# Designing a minibinder for a Helicobacter glycosyltransferase

The target is a family 2 glycosyltransferase from Helicobacter, possibly just one domain of it.

Target sequence: MKNATFVDSNIANNRVGIIIPIYNAEKYLEKCLDSVVNQTHTNLEILLIDDGSTDNSCQIAKEYAANDERITLILKDNAGQSSARNIGIDYFNQEYQFIPTNKEIEKLHLFKIKNLNNTKILTTKKLLAIPKIDYLIFLDSDDSWDLDCLKKCVTAMNNKNIDIVW

Its site includes a strand (Tyr135–Phe138), helical surfaces around Ile89 and Met157, and loops, including the tail ending at Trp166.

Starting binder, 66 residues: MEKRLSELSEEEFEEFMEEFRKRYEELGENEPVAFEVGGLGVIIIKSSSLEDEEKAIRKLYERAKR

Structure prediction before any mutation:
């Protein structure tokens, strides 16, 4: 019998950080984001990283961020999926210093990152503080998850059902 | 006893990456692989881009060693 009592006795309190790189994904992005915001595991920190899209992707991402406080949107110049993932990793690892601008774009508060040119952060939160996450996962913007996907993953990790080889 | 990725030497990390590649190829679509880096659980669900997953793991390893 598996037991989820090792770190936190209430799995709902485990926070999952999700990094979603976005580039010219207007045909797929709504399905992708719907699958994330409707997850049965609701304790999420969702980080969308628009990698310089030239289609409707950025507008779609802004609409989702404006309607879900768990979503933070980062806009950057195009530099590829690995570059976007790296920004997300550094975000959750507390590597950045945020600079409030006191400006809004489409009801989202705008922040900049010190020493990171042409990068903007949009969030419904007036004060940007990055919560500590327990799990990190990536999702490509052309993929989507079953609604119980994260609940199964978090449960398996708390029960040690997914082997960490080393 | 298992080591965290942050505790691996560079040689040990390359051995871990070889083992990860083998297990990744054995997984079906939507099957997760999980490991721990510096006290953070990391979940990777199989996708079509093994190269991108390897780059992300290397970045996490480099950050955890700091």
């Amino acid at each position: 019998m598996k037991n989820a009592t090792f770190v936190d006795s209430n799995i709902a309190n485990n926070r999952v950080g999700i990094i979603i790189p976005i580039y010219n994904a207007e045909k797929y992005l709504e399905k992708c984001l719907d699958s994330v915001v409707n997850q049965t595991h609701t304790n999420l920190e969702i980080l969308l990283i628009d990698d310089g899209s030239t289609d409707n992707s950025c507008q779609i991402a802004k609409e989702y961020a404006a309607n879900d406080e768990r979503i933070t949107l980062i806009l950057k110049d195009n530099a590829g999926q690995s570059s976007a993932r790296n920004i997300g990793i550094d975000y959750f690892n507390q590597e950045y210093q945020f600079i409030p601008t006191n400006k809004e774009i489409e009801k989202l508060h705008l922040f900049k990152i010190k020493n990171l040119n042409n990068t903007k952060i949009l969030t419904t939160k007036k004060l940007l503080a990055i919560p500590k996450i327990d799990y990190l996962i990536f999702l490509d913007s052309d993929d989507s998850w079953d609604l119980d996907c994260l609940k199964k993953c978090v449960t398996a990790m708390n029960n040690k059902n997914i082997d960490i080889v080393w | 006893m298992e080591k965290r990725l942050s505790e691996l030497s560079e040689e040990e990390f390359e051995e871990f990456m070889e083992e990860f590649r083998k297990r990744y190829e054995e997984l079906g679509e939507n099957e997760p692989v999980a490991f721990e880096v510096g006290g953070l659980g990391v979940i990777i669900i199989k996708s079509s881009s093994l190269e991108d997953e390897e780059k992300a793991i290397r970045k996490l390893y480099e950050r955890a060693k700091r």

The structures and all effects on binding are computed predictions, not measurements. Each step makes substitutions in the reference, the best binder so far, and is judged against it.

## Step 1: K59Y

Lys59, in the binder's second helix, touches target Asn86 and Ile89 and forms a salt bridge with Asp90. Does K59Y damage the interface?

No, it is predicted to benefit binding, and the variant becomes the reference. Tyrosine contacts all these residues and hydrogen-bonds to Asp90. Its ring probably covers the helix better while retaining a polar partner for the aspartate.

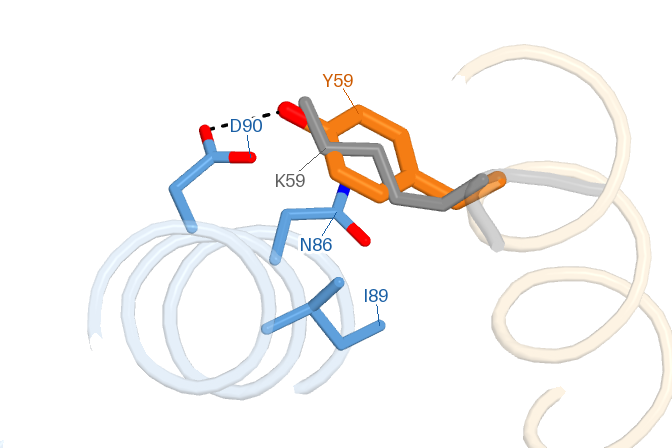
K59Y beside target Asn86, Ile89 and Asp90, with the old side chain gray, the new one orange and target residues blue. Each close-up shows one of several predicted models, with close polar atoms joined by dashes; the text follows the consensus of the predictions, so the two can differ.

## Step 2: S48P

Binder loop residue Ser48 hydrogen-bonds to target Gln81 and Asp140. What consequence does S48P have for binding?

Predicted binding becomes weaker, so the reference stays. Proline only grazes Asp140 and cannot donate hydrogen bonds, which probably explains the loss.

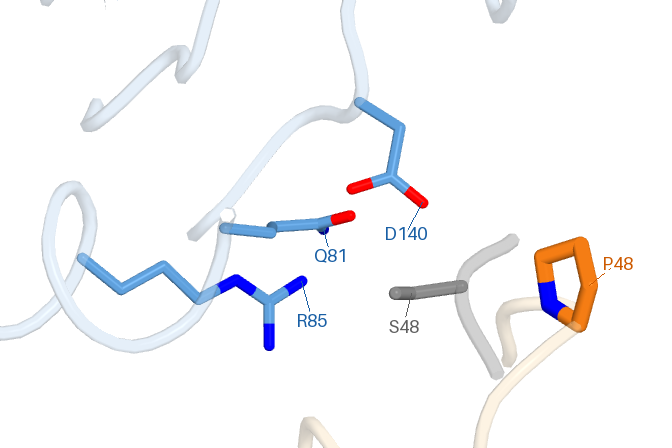
S48P with target Gln81, Arg85 and Asp140.

## Step 3: S47K

Next door, binder Ser47 rests against target Asp143. Is S47K worth synthesizing for tighter binding?

Probably not; predicted binding looks unchanged, and serine stays. Lysine forms a salt bridge with Asp143, but binder Ser48 loses its bond to Gln81, perhaps offsetting the gain.

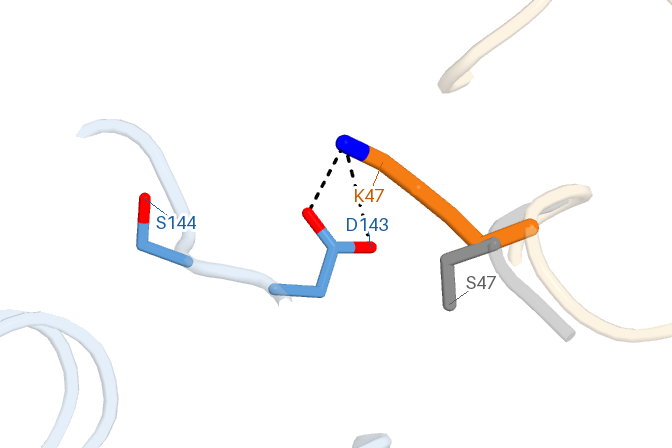
S47K with target Asp143 and Ser144.

## Step 4: A34G

Ala34, in the binder's first strand, touches target Met157. Is the binder improved by A34G?

It appears so, by a large predicted margin, and this becomes the reference. Gly34 makes backbone hydrogen bonds with target Ile162 and Ile164, while binder Glu15 and Phe20 reach Trp166 and Ile164, respectively. Removing the methyl group probably lets the backbones approach and pair.

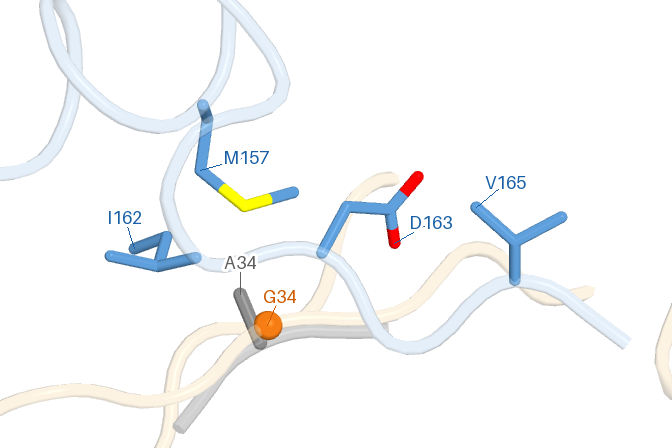
A34G with target Met157, Ile162, Asp163 and Val165.

## Step 5: V33L

In the same strand, binder Val33 lies against target Ile164. Does V33L push affinity up or down?

Neither direction, the prediction suggests, so valine remains. Leucine meets the same isoleucine, and its extra carbon apparently adds little.

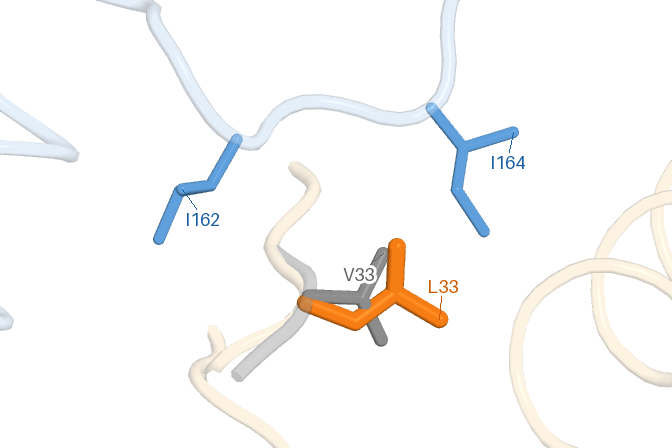
V33L with target Ile162 and Ile164.

## Step 6: G41A and S47K

Gly41, in the binder's second strand, makes backbone hydrogen bonds with target Asp134 and Leu136, while Ser47 now hydrogen-bonds to Asp143. Is binding worse or better with G41A plus S47K?

Far worse, as modelled, and neither is kept. Ala41 touches Tyr135 and keeps the Leu136 bond but loses the one to Asp134. Lys47 contacts Asp143 and bonds to the target's Ser144 backbone. S47K was neutral earlier, so suspicion falls on alanine.

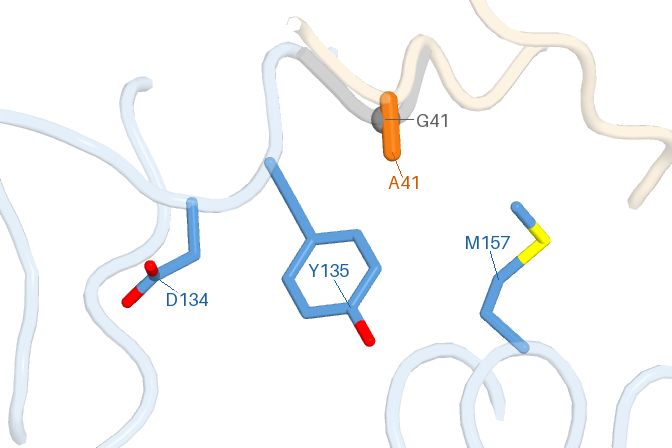
G41A with target Asp134, Tyr135 and Met157.

## Step 7: G41A

Binder Gly41 pairs with the target backbone at Asp134 and Leu136. Does G41A alone damage the interface?

Yes, binding is expected to suffer greatly, so glycine stays. The Asp134 bond disappears again, the binder shifts, and its Leu8, Glu15 and Phe20 lose contact with the target's tail. A methyl group against Tyr135 seems enough to disturb the strand pairing.

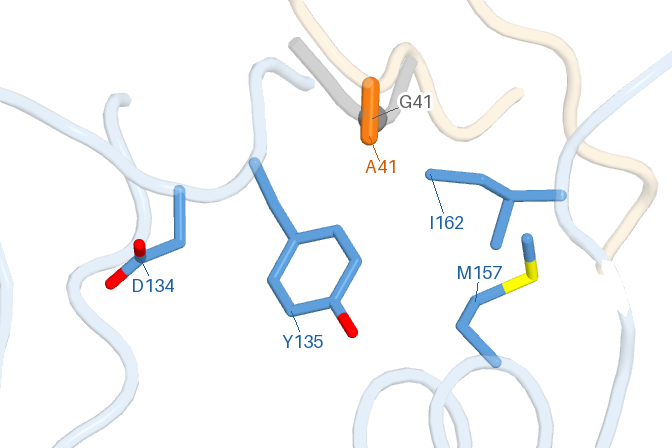
G41A with target Asp134, Tyr135, Met157 and Ile162.

## Step 8: F35I

Phe35, in the binder's first strand, only brushes target Met157, Asp163 and Ile164. What does F35I do to binding?

Binding is predicted to weaken, and the substitution is dropped. Isoleucine reaches target Val165, but binder Gly34 loses its Ile162 bond, and binder Ile44 and Ile45 leave Phe138 and Trp145, respectively. The aromatic ring may hold the binder's strands in position.

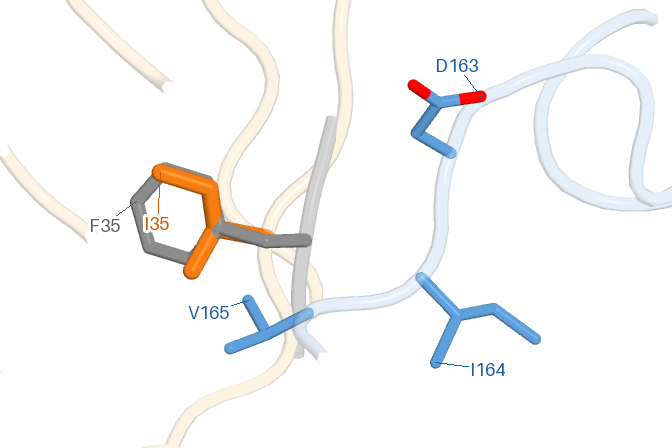
F35I with target Asp163, Ile164 and Val165.

## Step 9: L40I

Leu40, in the binder's second strand, nestles against target Ile133, Tyr135 and Leu136. Is L40I worth making for tighter binding?

Probably not; computed binding is about the same, and leucine stays. Isoleucine gives up Leu136 but retains Ile133 and Tyr135, apparently enough hydrophobic contact.

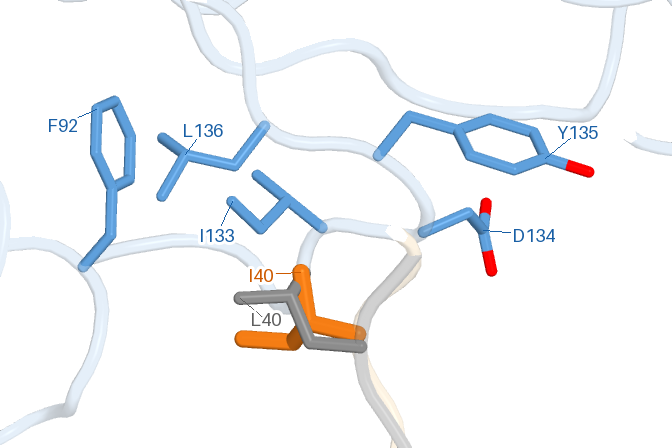
L40I with target Phe92, Ile133, Asp134, Tyr135 and Leu136.

## Step 10: S47A

The hydroxyl-bearing binder Ser47 hydrogen-bonds to target Asp143. Is the binder improved by S47A?

It appears not; predicted binding hardly changes, and the reference stands. Alanine merely skims Asp140 and Asp143. Since lysine was also neutral, this position probably contributes little.

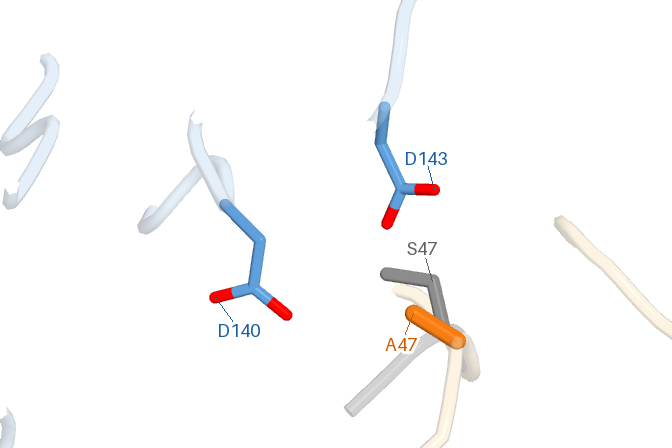
S47A with target Asp140 and Asp143.

## Step 11: F16V

Phe16, in the binder's first helix, sits against target Ile164 and Trp166. Does F16V move affinity up or down?

Sharply down, by prediction, so phenylalanine stays. Valine touches Val165 and Trp166 but not Ile164, and binder Phe20 and Val33 also lose Ile164. The smaller side chain probably leaves this hydrophobic cluster underfilled.

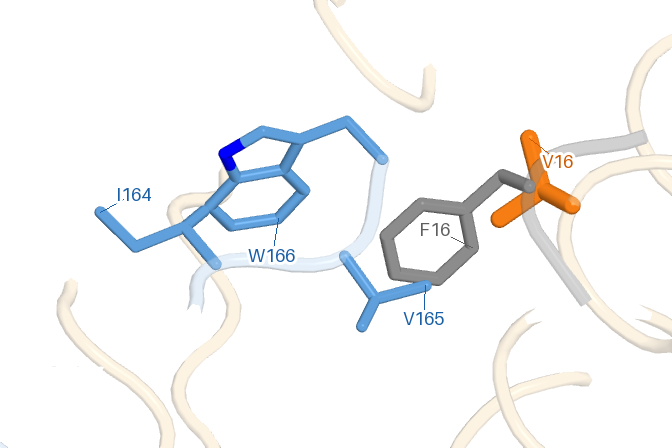
F16V with target Ile164, Val165 and Trp166.

## Step 12: E2R and G41A

Binder loop residue Glu2 touches target Val165, and Gly41 pairs with Asp134 and Leu136. Is binding worse or better with E2R plus G41A?

It is predicted to be much worse, and both are discarded. Arg2 contacts target Asp163, Ala41 again lacks the Asp134 bond, and binder Gly34 loses its bond to Ile164. G41A alone could account for the drop, leaving arginine's own effect unclear.

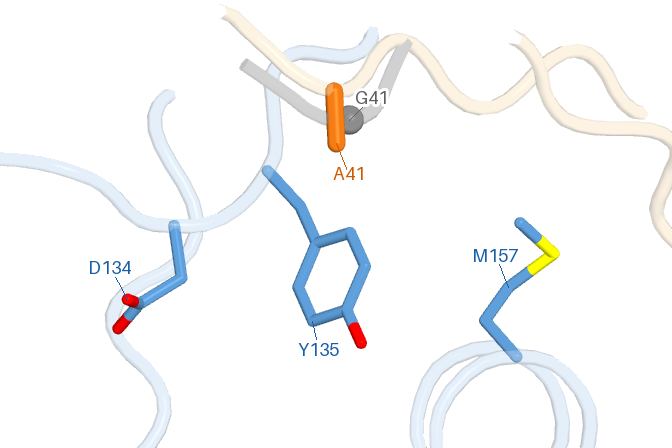
G41A with target Asp134, Tyr135 and Met157.

## Step 13: E19L

Glu19, in the binder's first helix, lightly touches target Ile164 and Trp166. Does E19L harm the interface?

No, modelled binding holds, though without a gain the reference stays. Leucine settles against Trp166, and the contacts do not explain why this hydrophobic match brings no benefit.

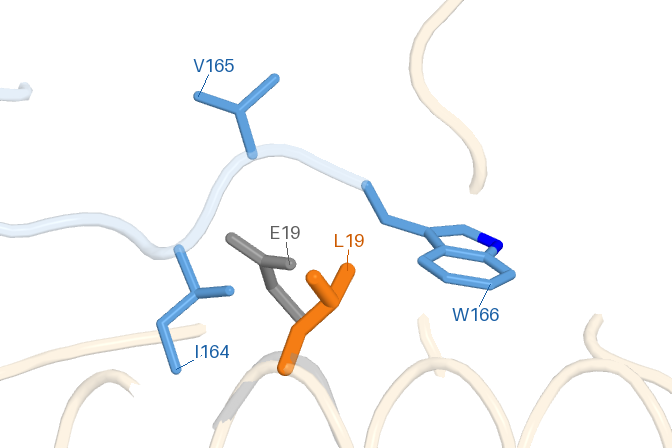
E19L with target Ile164, Val165 and Trp166.

## Step 14: F16L and K55S

Binder Phe16 contacts target Ile164 and Trp166, while Lys55, in the second helix, grazes Ser82. What follows for binding from F16L plus K55S?

Modelled binding becomes far weaker, and neither is kept. Ser55 still grazes Ser82, but Leu16 retains only Trp166, and binder Phe20 loses Ile164. The resemblance to F16V points to the missing ring, although neither substitution is tested alone.

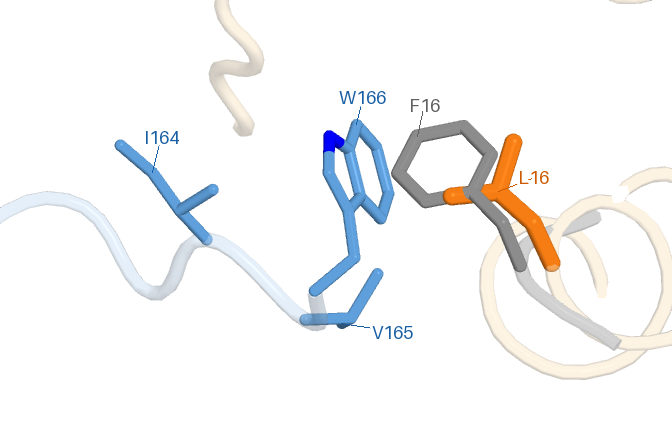
F16L with target Ile164, Val165 and Trp166.

## Step 15: E2K and F35V

Binder Glu2 lies against target Val165, and Phe35 brushes Met157, Asp163 and Ile164. Is a variant with E2K and F35V worth synthesizing?

No, it is predicted to bind worse, so the reference holds. Lys2 still touches Val165, while Val35 makes no lasting target contact. Binder Gly34, Ile44 and Ile45 lose the same contacts as with F35I, which implicates position 35 without isolating it.

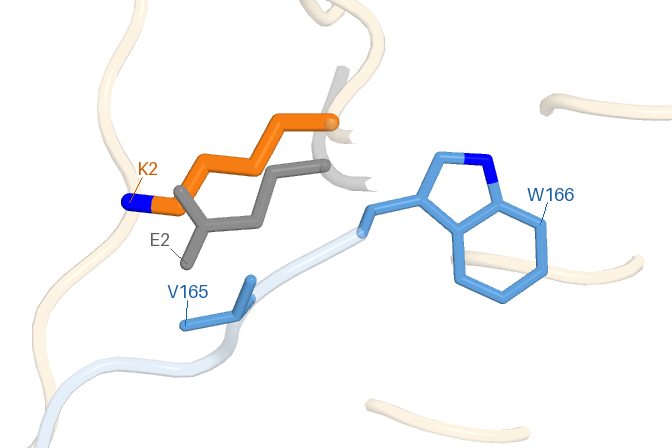
E2K with target Val165 and Trp166.

## Step 16: L8A and G39D

In the binder's loops, Leu8 touches target Trp166 and Gly39 has no persistent partner. Is the binder improved by L8A plus G39D?

It appears so in the prediction, and the pair enters the reference. Ala8 withdraws almost entirely from Trp166, while binder Lys3 and Leu5 move against it, Lys3 also hydrogen-bonding to its backbone. Asp39 just reaches target Lys132 and Asp134. Repacking around the tryptophan or attraction to Lys132 could help, but neither substitution can be credited separately.

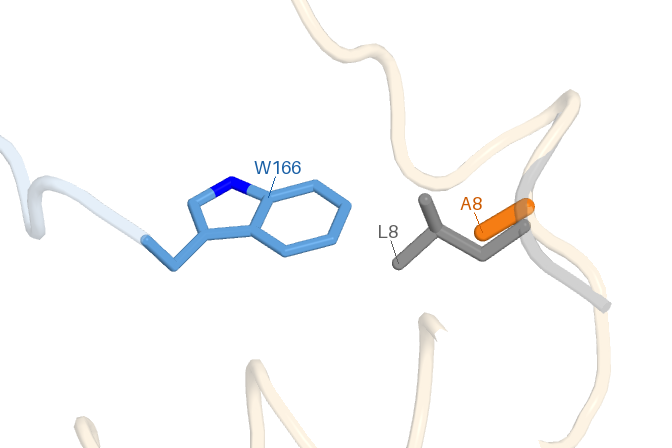
L8A with target Trp166.

## Step 17: V33L

In the updated reference, binder Val33 still touches target Ile164. Does V33L now push affinity up or down?

Neither, it seems from the prediction, and valine stays. Leucine keeps the Ile164 contact, which binder Glu19 now joins. Either aliphatic side chain apparently serves.

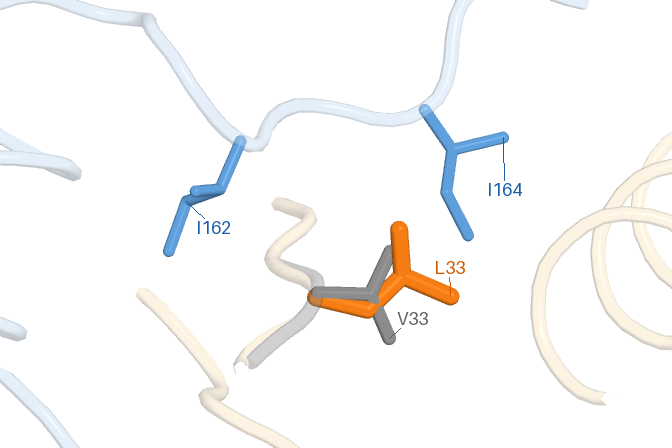
V33L with target Ile162 and Ile164.

## What this target wants from a binder

The best design comes from step 16 and carries L8A, A34G, G39D and K59Y. It is predicted to bind far better than the start, with a confidently modelled interface.

Final binder: MEKRLSEASEEEFEEFMEEFRKRYEELGENEPVGFEVGDLGVIIIKSSSLEDEEKAIRYLYERAKR

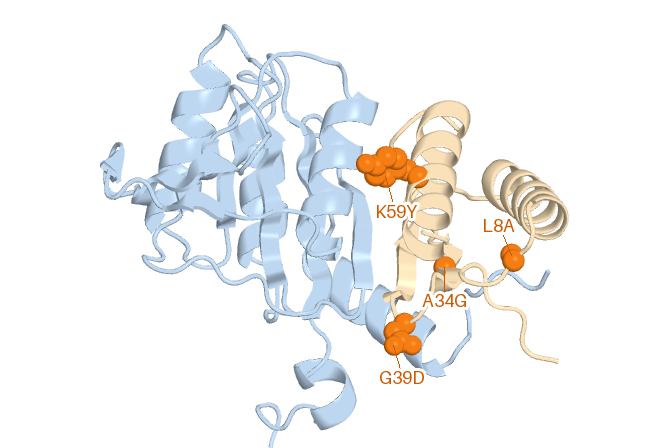
The final complex, with the target pale blue, the binder pale orange and side chains that differ from the start as orange spheres.

Above all, the predictions favor close backbone pairing through glycines: binder Gly34 with target Ile162 and Ile164, and binder Gly41 with Asp134 and Leu136. Even alanine is costly at either position.

They also favor phenylalanine at binder position 16, against target Ile164 and Trp166, and at 35, probably as structural support. Smaller aliphatic residues are best avoided at both. Binder Ile43 and Ile45 cover the hydrophobic surface around target Ile137 and Cys153, though neither is varied here.

At the polar edges, the predictions prefer tyrosine to lysine at binder position 59, facing target Ile89 and Asp90, and hydrogen-bonding serine to proline at 48. Ala8 and Asp39 are supported only as a pair, while positions 19, 33, 40 and 47 tolerate the substitutions tried without a predicted gain.